User: How can a binder cover a site that mixes exposed hydrophobic side chains with arginines, acidic groups and open loop backbone? The target is a bacterial DUF1643 domain-containing protein, and the binder is a 65-residue helical minibinder.

Target sequence: MSGDDLFASSSDASICGCGRHRYRLSRRWGSKGGPTATFIMLNPSTADADVDDPTIRRCIGFARREGCTGLVVVNLYAWRATKPADLWTADDPVGPENDEAISGALRLARLHGGPVIAAWGAHARSDRVGAVRELTRGVVALTCLGVTEGGHPRHPLYVRGDQPLVELPHPSP

Starting binder: NFEEYLEEMREEMKEEFKGMSEKQKEKYLEKFEEFKVKYLEEPDPEDEKYILGFIKLIDEVKDEN

Co-folded model of the target and the binder:
Amino acid sequence: MSGDDLFASSSDASICGCGRHRYRLSRRWGSKGGPTATFIMLNPSTADADVDDPTIRRCIGFARREGCTGLVVVNLYAWRATKPADLWTADDPVGPENDEAISGALRLARLHGGPVIAAWGAHARSDRVGAVRELTRGVVALTCLGVTEGGHPRHPLYVRGDQPLVELPHPSP
Amino acid sequence: NFEEYLEEMREEMKEEFKGMSEKQKEKYLEKFEEFKVKYLEEPDPEDEKYILGFIKLIDEVKDEN
């Protein structure tokens, strides 16, 4: 087994039995009890349980920068859409177990430390953003890698590696 | 700025590919093709140049030894 396979043995994804929803993807490269970066994205990237895509590799870079020993990705919508537009034709784009998966990840982030990073972009709908913000209330603070001009938290692939984490702005009352 | 982003990402991807086995590189590029399909469909206008720039730089560096 090569050294590269060590990360494959420490990776995971939570996918429903039908394969349509992915609730959680995780990677670990350090201590199991160390800080974990939690990314809240729009919907699952093309990465799977043991193969990273450009998005997940970028997330790992930011997690390492923050001193984390692992990462967890959860999503506003758990539906494994090939294109974002397919979310809006899906029967249940959120997924029946998604709120519990998000809440579980947030509780672990609070317990082990590490930032919770909003990164869902401009395609997210406001009702779902509001529902997920409510899950974070009283549990963790949301950060982001900056926002678009429309106020949407930016995707990690499209920011420089030195972009600091900042507080996710609250919507205007 | 955008030009600084491109230079940073180019250097990062060169180092990433240098650290990959041929099998790992093949799997990454397979996922990169799926990424292109997903992210070129109706891109956010604020992100479009970053998406196109990233795709172009991967195509440029993937064949470097």

Reply: It has to bury nonpolar surface while replacing the water that polar groups give up. All structures and binding effects here are computed, not measured. Each step modifies the reference, meaning the best design so far, and is compared with it.

User: If we introduce E4→D + K31→L, should we expect the binder to improve?

Reply: No, expect no meaningful change, so the reference stays. The shorter D4 keeps the salt bridge to target R160. In helix 2, L31 still touches target V51 and D53 but gives up lysine's bonds to T46 and D48. New hydrogen bonds from binder E34 and K38 may compensate.

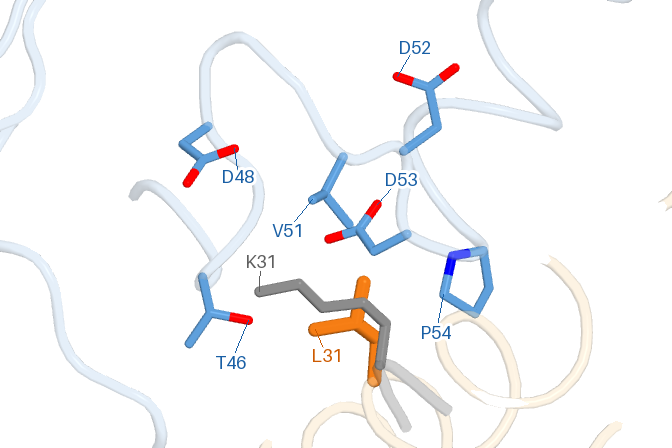
K31→L beside target T46, D48, V51 and D53, with the old side chain gray, the new one orange and target residues blue. These views use one predicted model apiece and draw its polar contacts as dashes; the text goes by what most predictions agree on, which may be fewer bonds.

User: Suppose E16→L + Y50→L are introduced. What happens to binding?

Reply: It is predicted to weaken greatly. In the reference, binder E16 pairs with target R57, and binder Y50 rests against target Y158. The variant has no reliable pose, so the lost charge and the lost ring are both suspects.

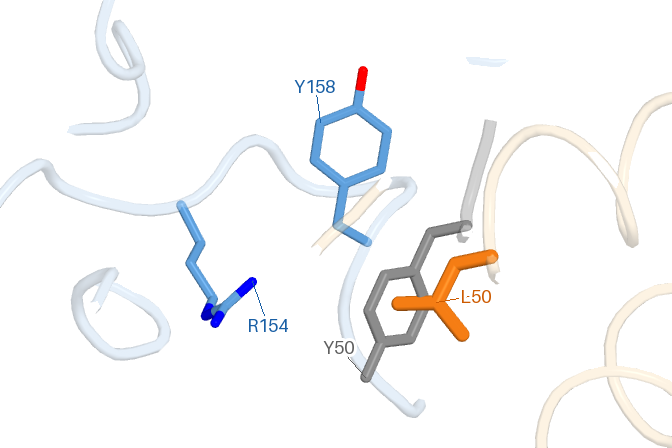
Y50→L near target R154 and Y158.

User: Does M20→P + F54→Y sacrifice binding strength?

Reply: Yes, a great deal of predicted strength. The binder's loop residue M20 ordinarily meets target R57, while its F54 covers target P54 and L157. Proline may distort the loop, or the hydroxyl may suit that nonpolar patch poorly, but no dependable complex emerges to tell us.

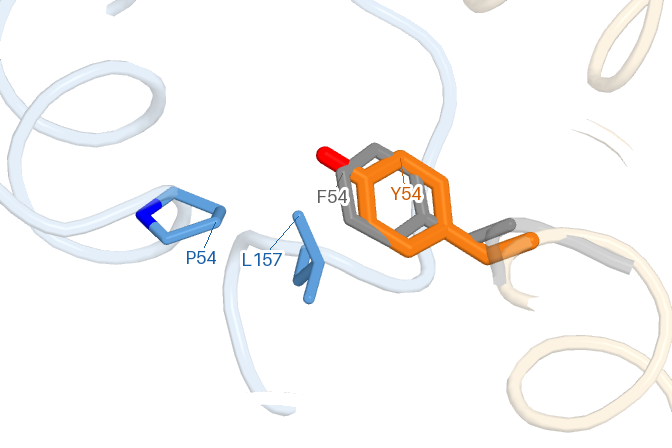
F54→Y beside target P54 and L157.

User: Predict the effect of E4→A + E12→Q on complex formation.

Reply: It is predicted to be essentially unaffected, and neither substitution is kept. A4 only grazes target R160, and Q12 replaces a salt bridge to target R58 with a hydrogen bond. These helix 1 charges appear dispensable, perhaps because binder E8 also pairs with both arginines in the reference.

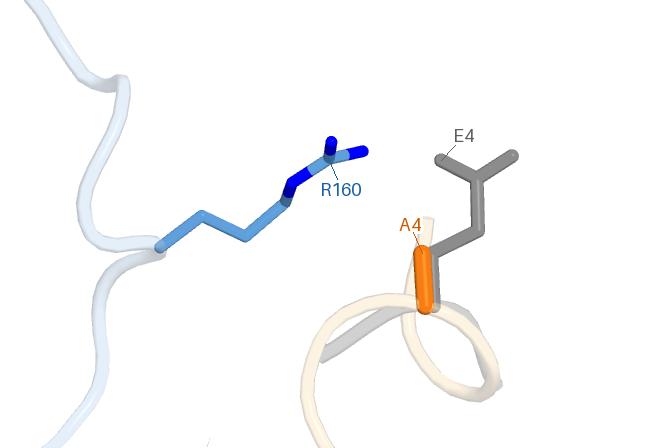
E4→A next to target R160.

User: With Y5→F + Y28→I, should we expect an improvement?

Reply: No, expect a decline. Binder Y5 hydrogen-bonds to the backbone of target L157 and lies along Y158, V159 and R160, while binder Y28 contacts target P54 and R57. Phenylalanine lacks the hydroxyl and isoleucine the whole ring, but the variant's placement is too uncertain to say which matters.

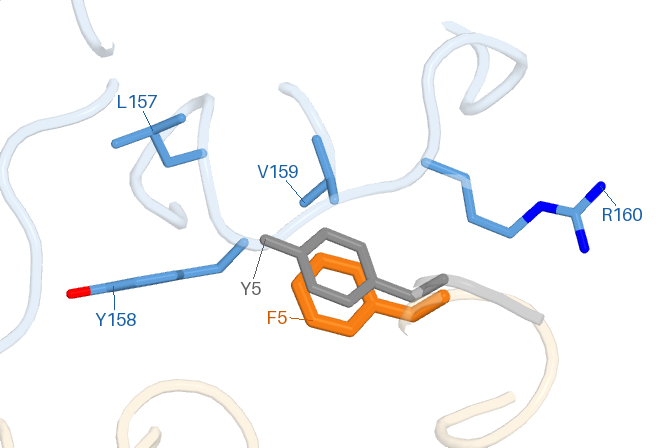
Y5→F along target L157, Y158, V159 and R160.

User: Suppose I51→L is introduced alone. What happens?

Reply: Binding is predicted to improve, and L51 enters the reference. Both isomers sit against target Y158 from helix 3, so the contacts don't explain the gain. Leucine may fit the ring or the helix more comfortably.

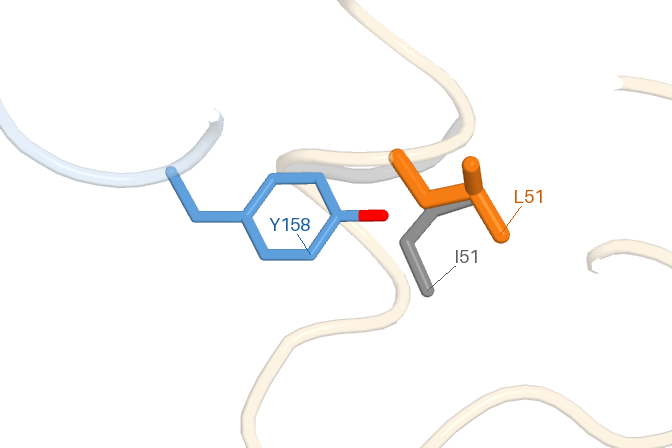
I51→L against target Y158.

User: Does K31→M + Y50→D cost binding strength?

Reply: Yes, the predicted cost is large, with no trustworthy pose. Methionine cannot form lysine's salt bridge to target D48, and aspartate puts a charge where a ring meets target Y158. Since an uncharged residue is tolerated at binder position 31 in the first step, losing Y50 is the likelier cause, though it is not isolated.

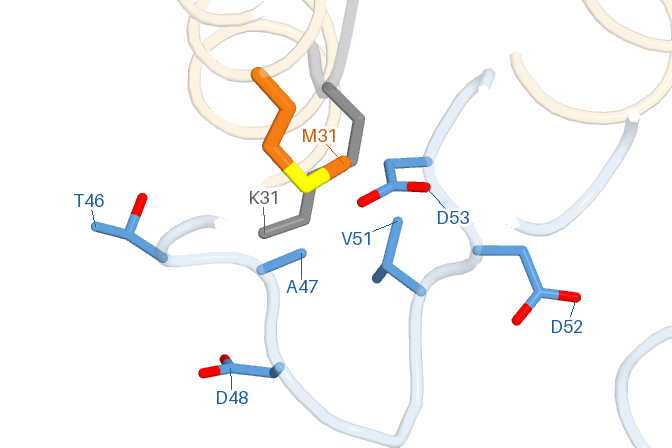
K31→M near target T46, D48, V51 and D53.

User: Is binding lost with F35→L?

Reply: Yes, predicted binding declines sharply. From helix 2, F35 spans target P54 and L157, whereas leucine reaches only P54. Binder K31 also shifts toward target A47, losing its bonds to T46 and D48, which suggests that the ring helps seat this helix.

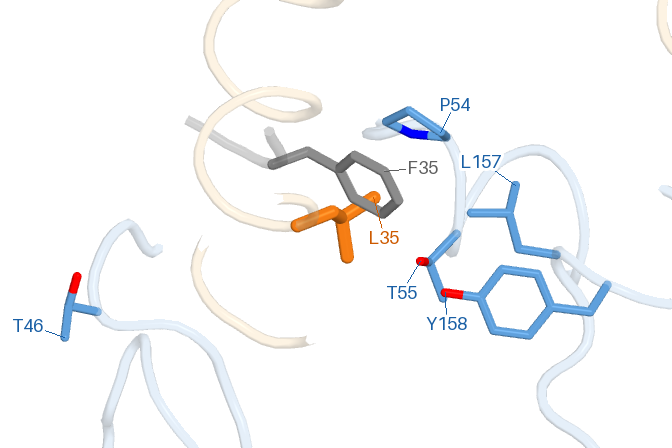
F35→L among target T46, P54 and L157.

User: Predict how E41→K + E46→N affects complex formation.

Reply: It is predicted to be strongly disfavoured. K41 turns a salt bridge with target K83 into potential repulsion. N46 shortens and neutralizes a loop side chain that hydrogen-bonds to target T148 and the backbone of E149 and G150. Without a credible pose, either could be responsible.

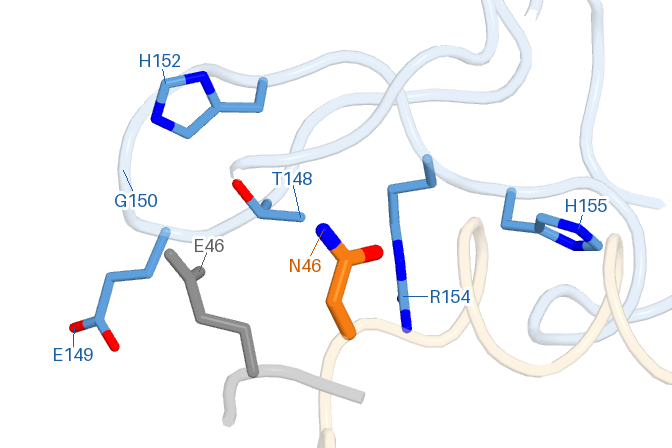
E46→N, laid onto the earlier design's pose, near target T148, E149 and G150.

User: If we introduce Y5→W + I55→L, should the binder improve?

Reply: Yes, improvement is expected, and both join the reference. W5 keeps the hydrogen bond to target L157's backbone and adds packing against that residue, plausibly because indole combines a donor with a broader ring. Binder position 55, in helix 3, has no lasting target contact. This step alone cannot divide the credit.

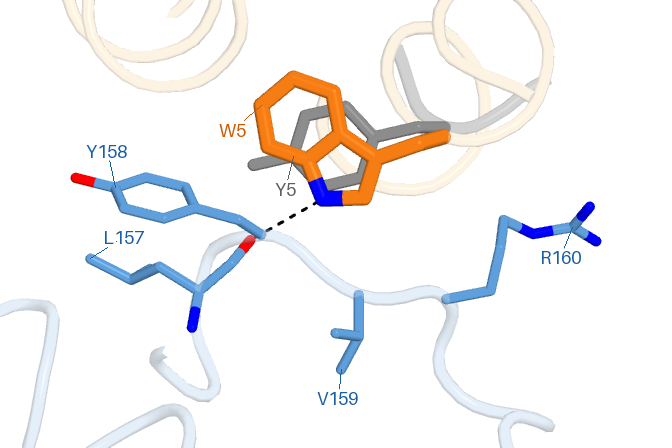
Y5→W along target L157, Y158, V159 and R160.

User: Suppose W5→Y + F35→L are introduced. How does binding respond?

Reply: It is expected to weaken. Y5 retains tryptophan's contacts here, but L35 touches only target L157 and lets go of P54. Binder K31 again loses its bonds to target T46 and D48, consistent with a disturbed helix 2.

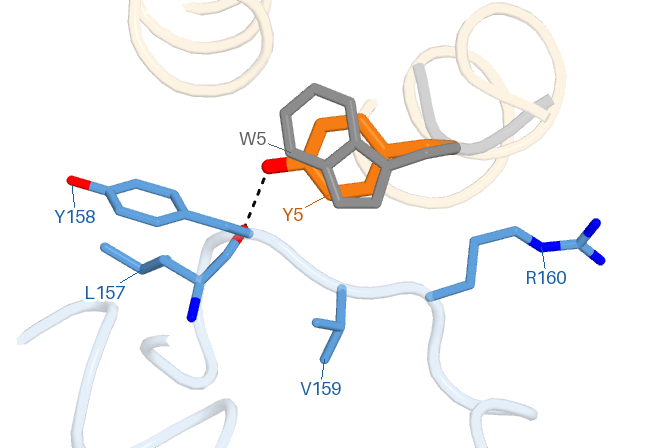
W5→Y beside target L157 through R160.

User: Does E11→K sacrifice binding strength?

Reply: Yes, predicted strength falls. Neither residue makes steady target contact from this helix 1 position. Added positive charge may be unwelcome near the target's arginines, and binder E46 now lies close to the like-charged target E149, but neither is an established cause.

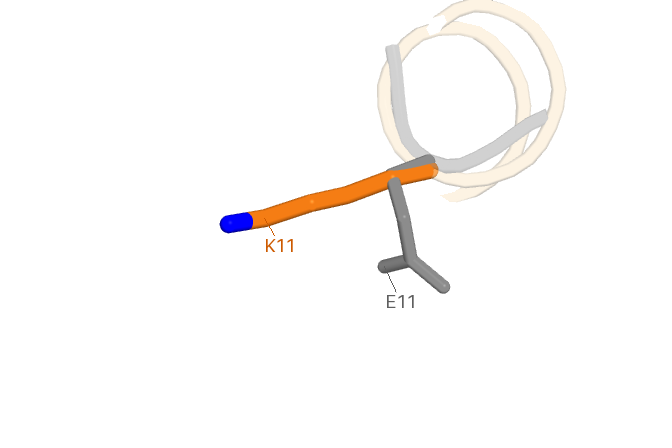
E11→K, with no target residue close enough to draw.

User: Is binding lost with W5→Y alone?

Reply: Yes, modelled binding drops steeply. Tyrosine keeps the backbone hydrogen bond but loses the packing against target L157. Because binder L55 remains, this isolates tryptophan's value and suggests that its larger surface matters.

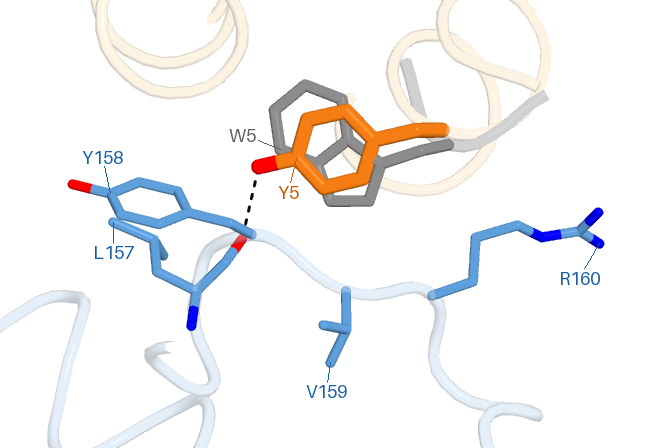
W5→Y next to target L157, Y158, V159 and R160.

User: Predict the outcome of W5→Y + M13→L for the complex.

Reply: Its formation is predicted to be heavily disfavoured. Y5 again loses packing on target L157, while binder position 13, in helix 1, has no stable target contact. Losing tryptophan could account for a drop of this size by itself.

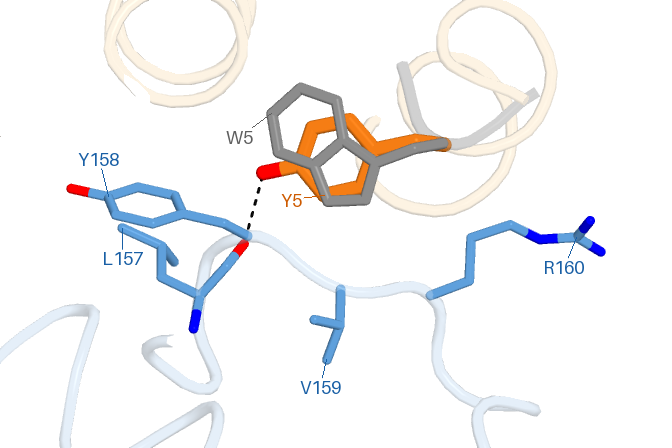
W5→Y facing target L157 through R160.

User: Should we expect M13→L by itself to improve the binder?

Reply: No, expect a decline. L13 stays off the interface, yet binder W5 loses its packing on target L157, and binder M9 parts from target R58. A change within the binder may be shifting how helix 1 presents them.

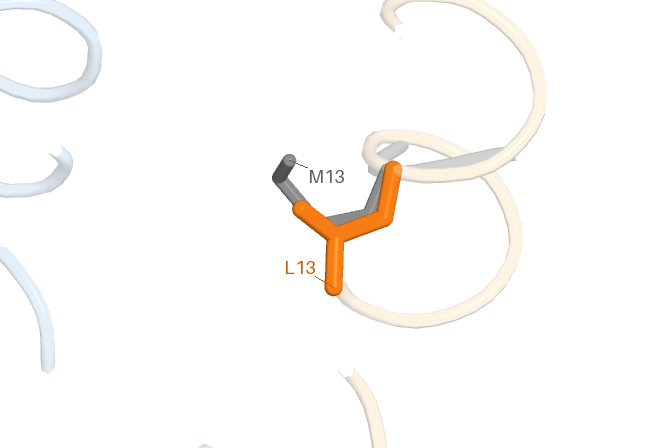
M13→L, with no target residue near enough to show.

User: Suppose D44→E + D47→E are introduced. What happens to binding?

Reply: It is predicted to weaken severely, although both loop charges are preserved. E44 loses the hydrogen bond to target A122's backbone, E47 loses the salt bridge to target R154, and binder E46 leaves target T148. The loop seems to need its carboxylates at precise distances.

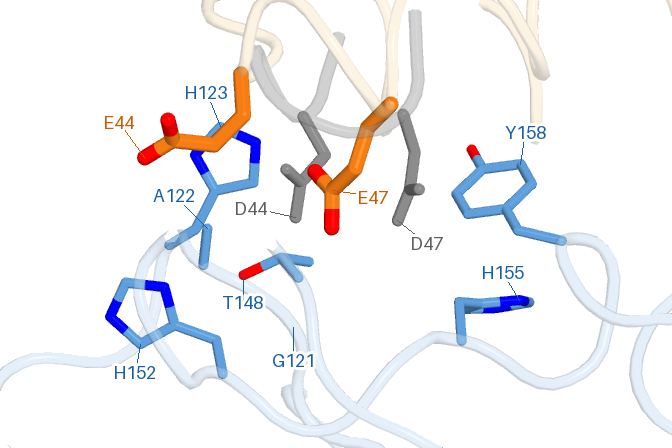
D44→E + D47→E near target A122, H123, T148 and Y158.

User: Does F35→L alone sacrifice strength in the current reference?

Reply: Yes, the computed loss is again large. Leucine holds target L157 but not P54, and binder K31 loses its bonds to target T46 and D48. In every background tried, leucine covers only one side of the patch that phenylalanine bridges. The contacts don't explain why combining it with W5→Y is less damaging than either alone.

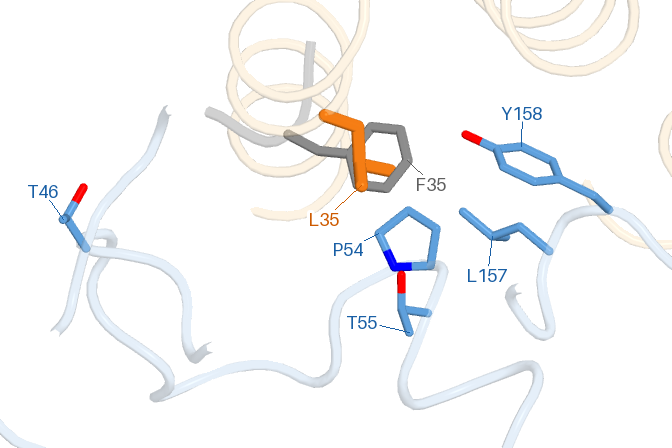
F35→L near target T46, P54 and L157.

User: Is binding lost with K31→R?

Reply: Yes, predicted binding declines. Arginine keeps the bonds to target T46 and D48 and still touches V51 and D53, losing only the packing against T46. Its bulkier tip may fit less well, though the contacts offer little evidence.

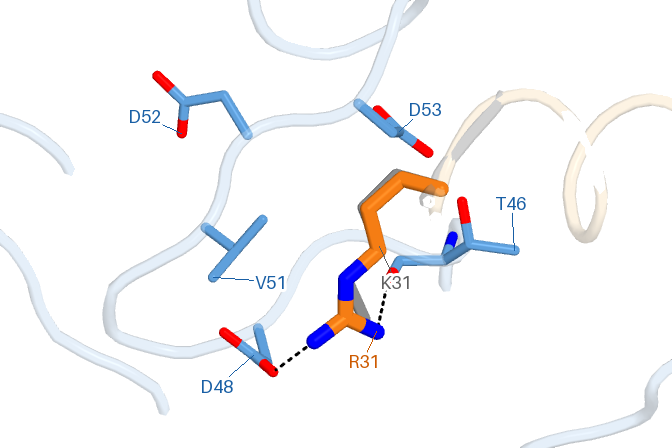
K31→R among target T46, D48, V51 and D53.

User: Predict the effect of M13→L + I58→V on complex formation.

Reply: It is predicted to be favoured, and the pair enters the reference. Neither position steadily contacts the target. Since M13→L alone is unfavourable, V58 in helix 3 helps when L13 is present, perhaps through better packing between the binder's helices. Its effect without L13 is unknown.

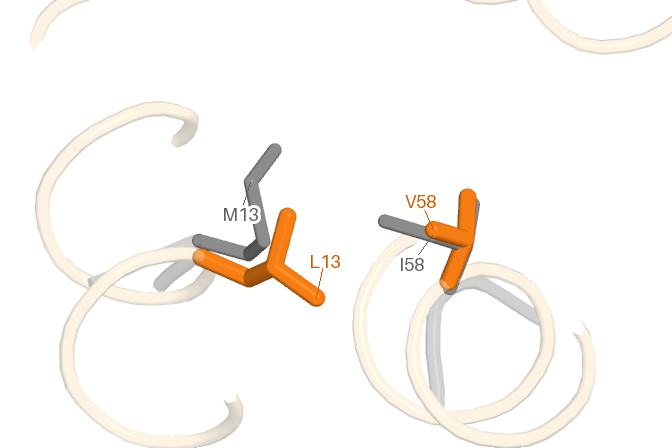
M13→L + I58→V, with no target residue close enough to draw.

User: Which design is best overall?

Reply: The one carrying Y5→W + M13→L + I51→L + I55→L + I58→V. It is predicted to bind far better than the start, with a confidently modelled interface.

Final binder: NFEEWLEEMREELKEEFKGMSEKQKEKYLEKFEEFKVKYLEEPDPEDEKYLLGFLKLVDEVKDEN

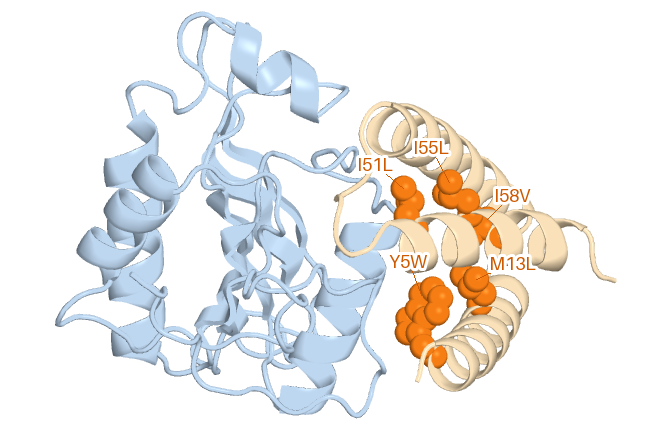
The whole final complex, with the target pale blue, the binder pale orange and side chains that differ from the start as orange spheres.

User: What does this target want from a binder?

Reply: The predictions favour broad aromatic coverage of target P54 and the stretch from L157 to R160. The clearest cases are binder W5, which offers a hydrogen bond and a large ring, and F35, which bridges target P54 and L157. Leucine is preferred to isoleucine at binder position 51, against target Y158. Keeping binder Y28, Y50 and F54 also looks prudent, although that evidence comes from paired substitutions.

Around this patch, the predictions favour polar side chains of particular reach: binder K31 over arginine, and a loop retaining D44, E46 and D47, with E41 just before it, these four again judged in pairs. The charges at binder positions 4 and 12 appear more negotiable.

The predictions argue against shrinking the rings, lengthening the loop aspartates together, or reversing the charge of binder E11. Away from the interface, they favour judging substitutions in combination, since binder L13 is a liability alone but part of an improvement with V58.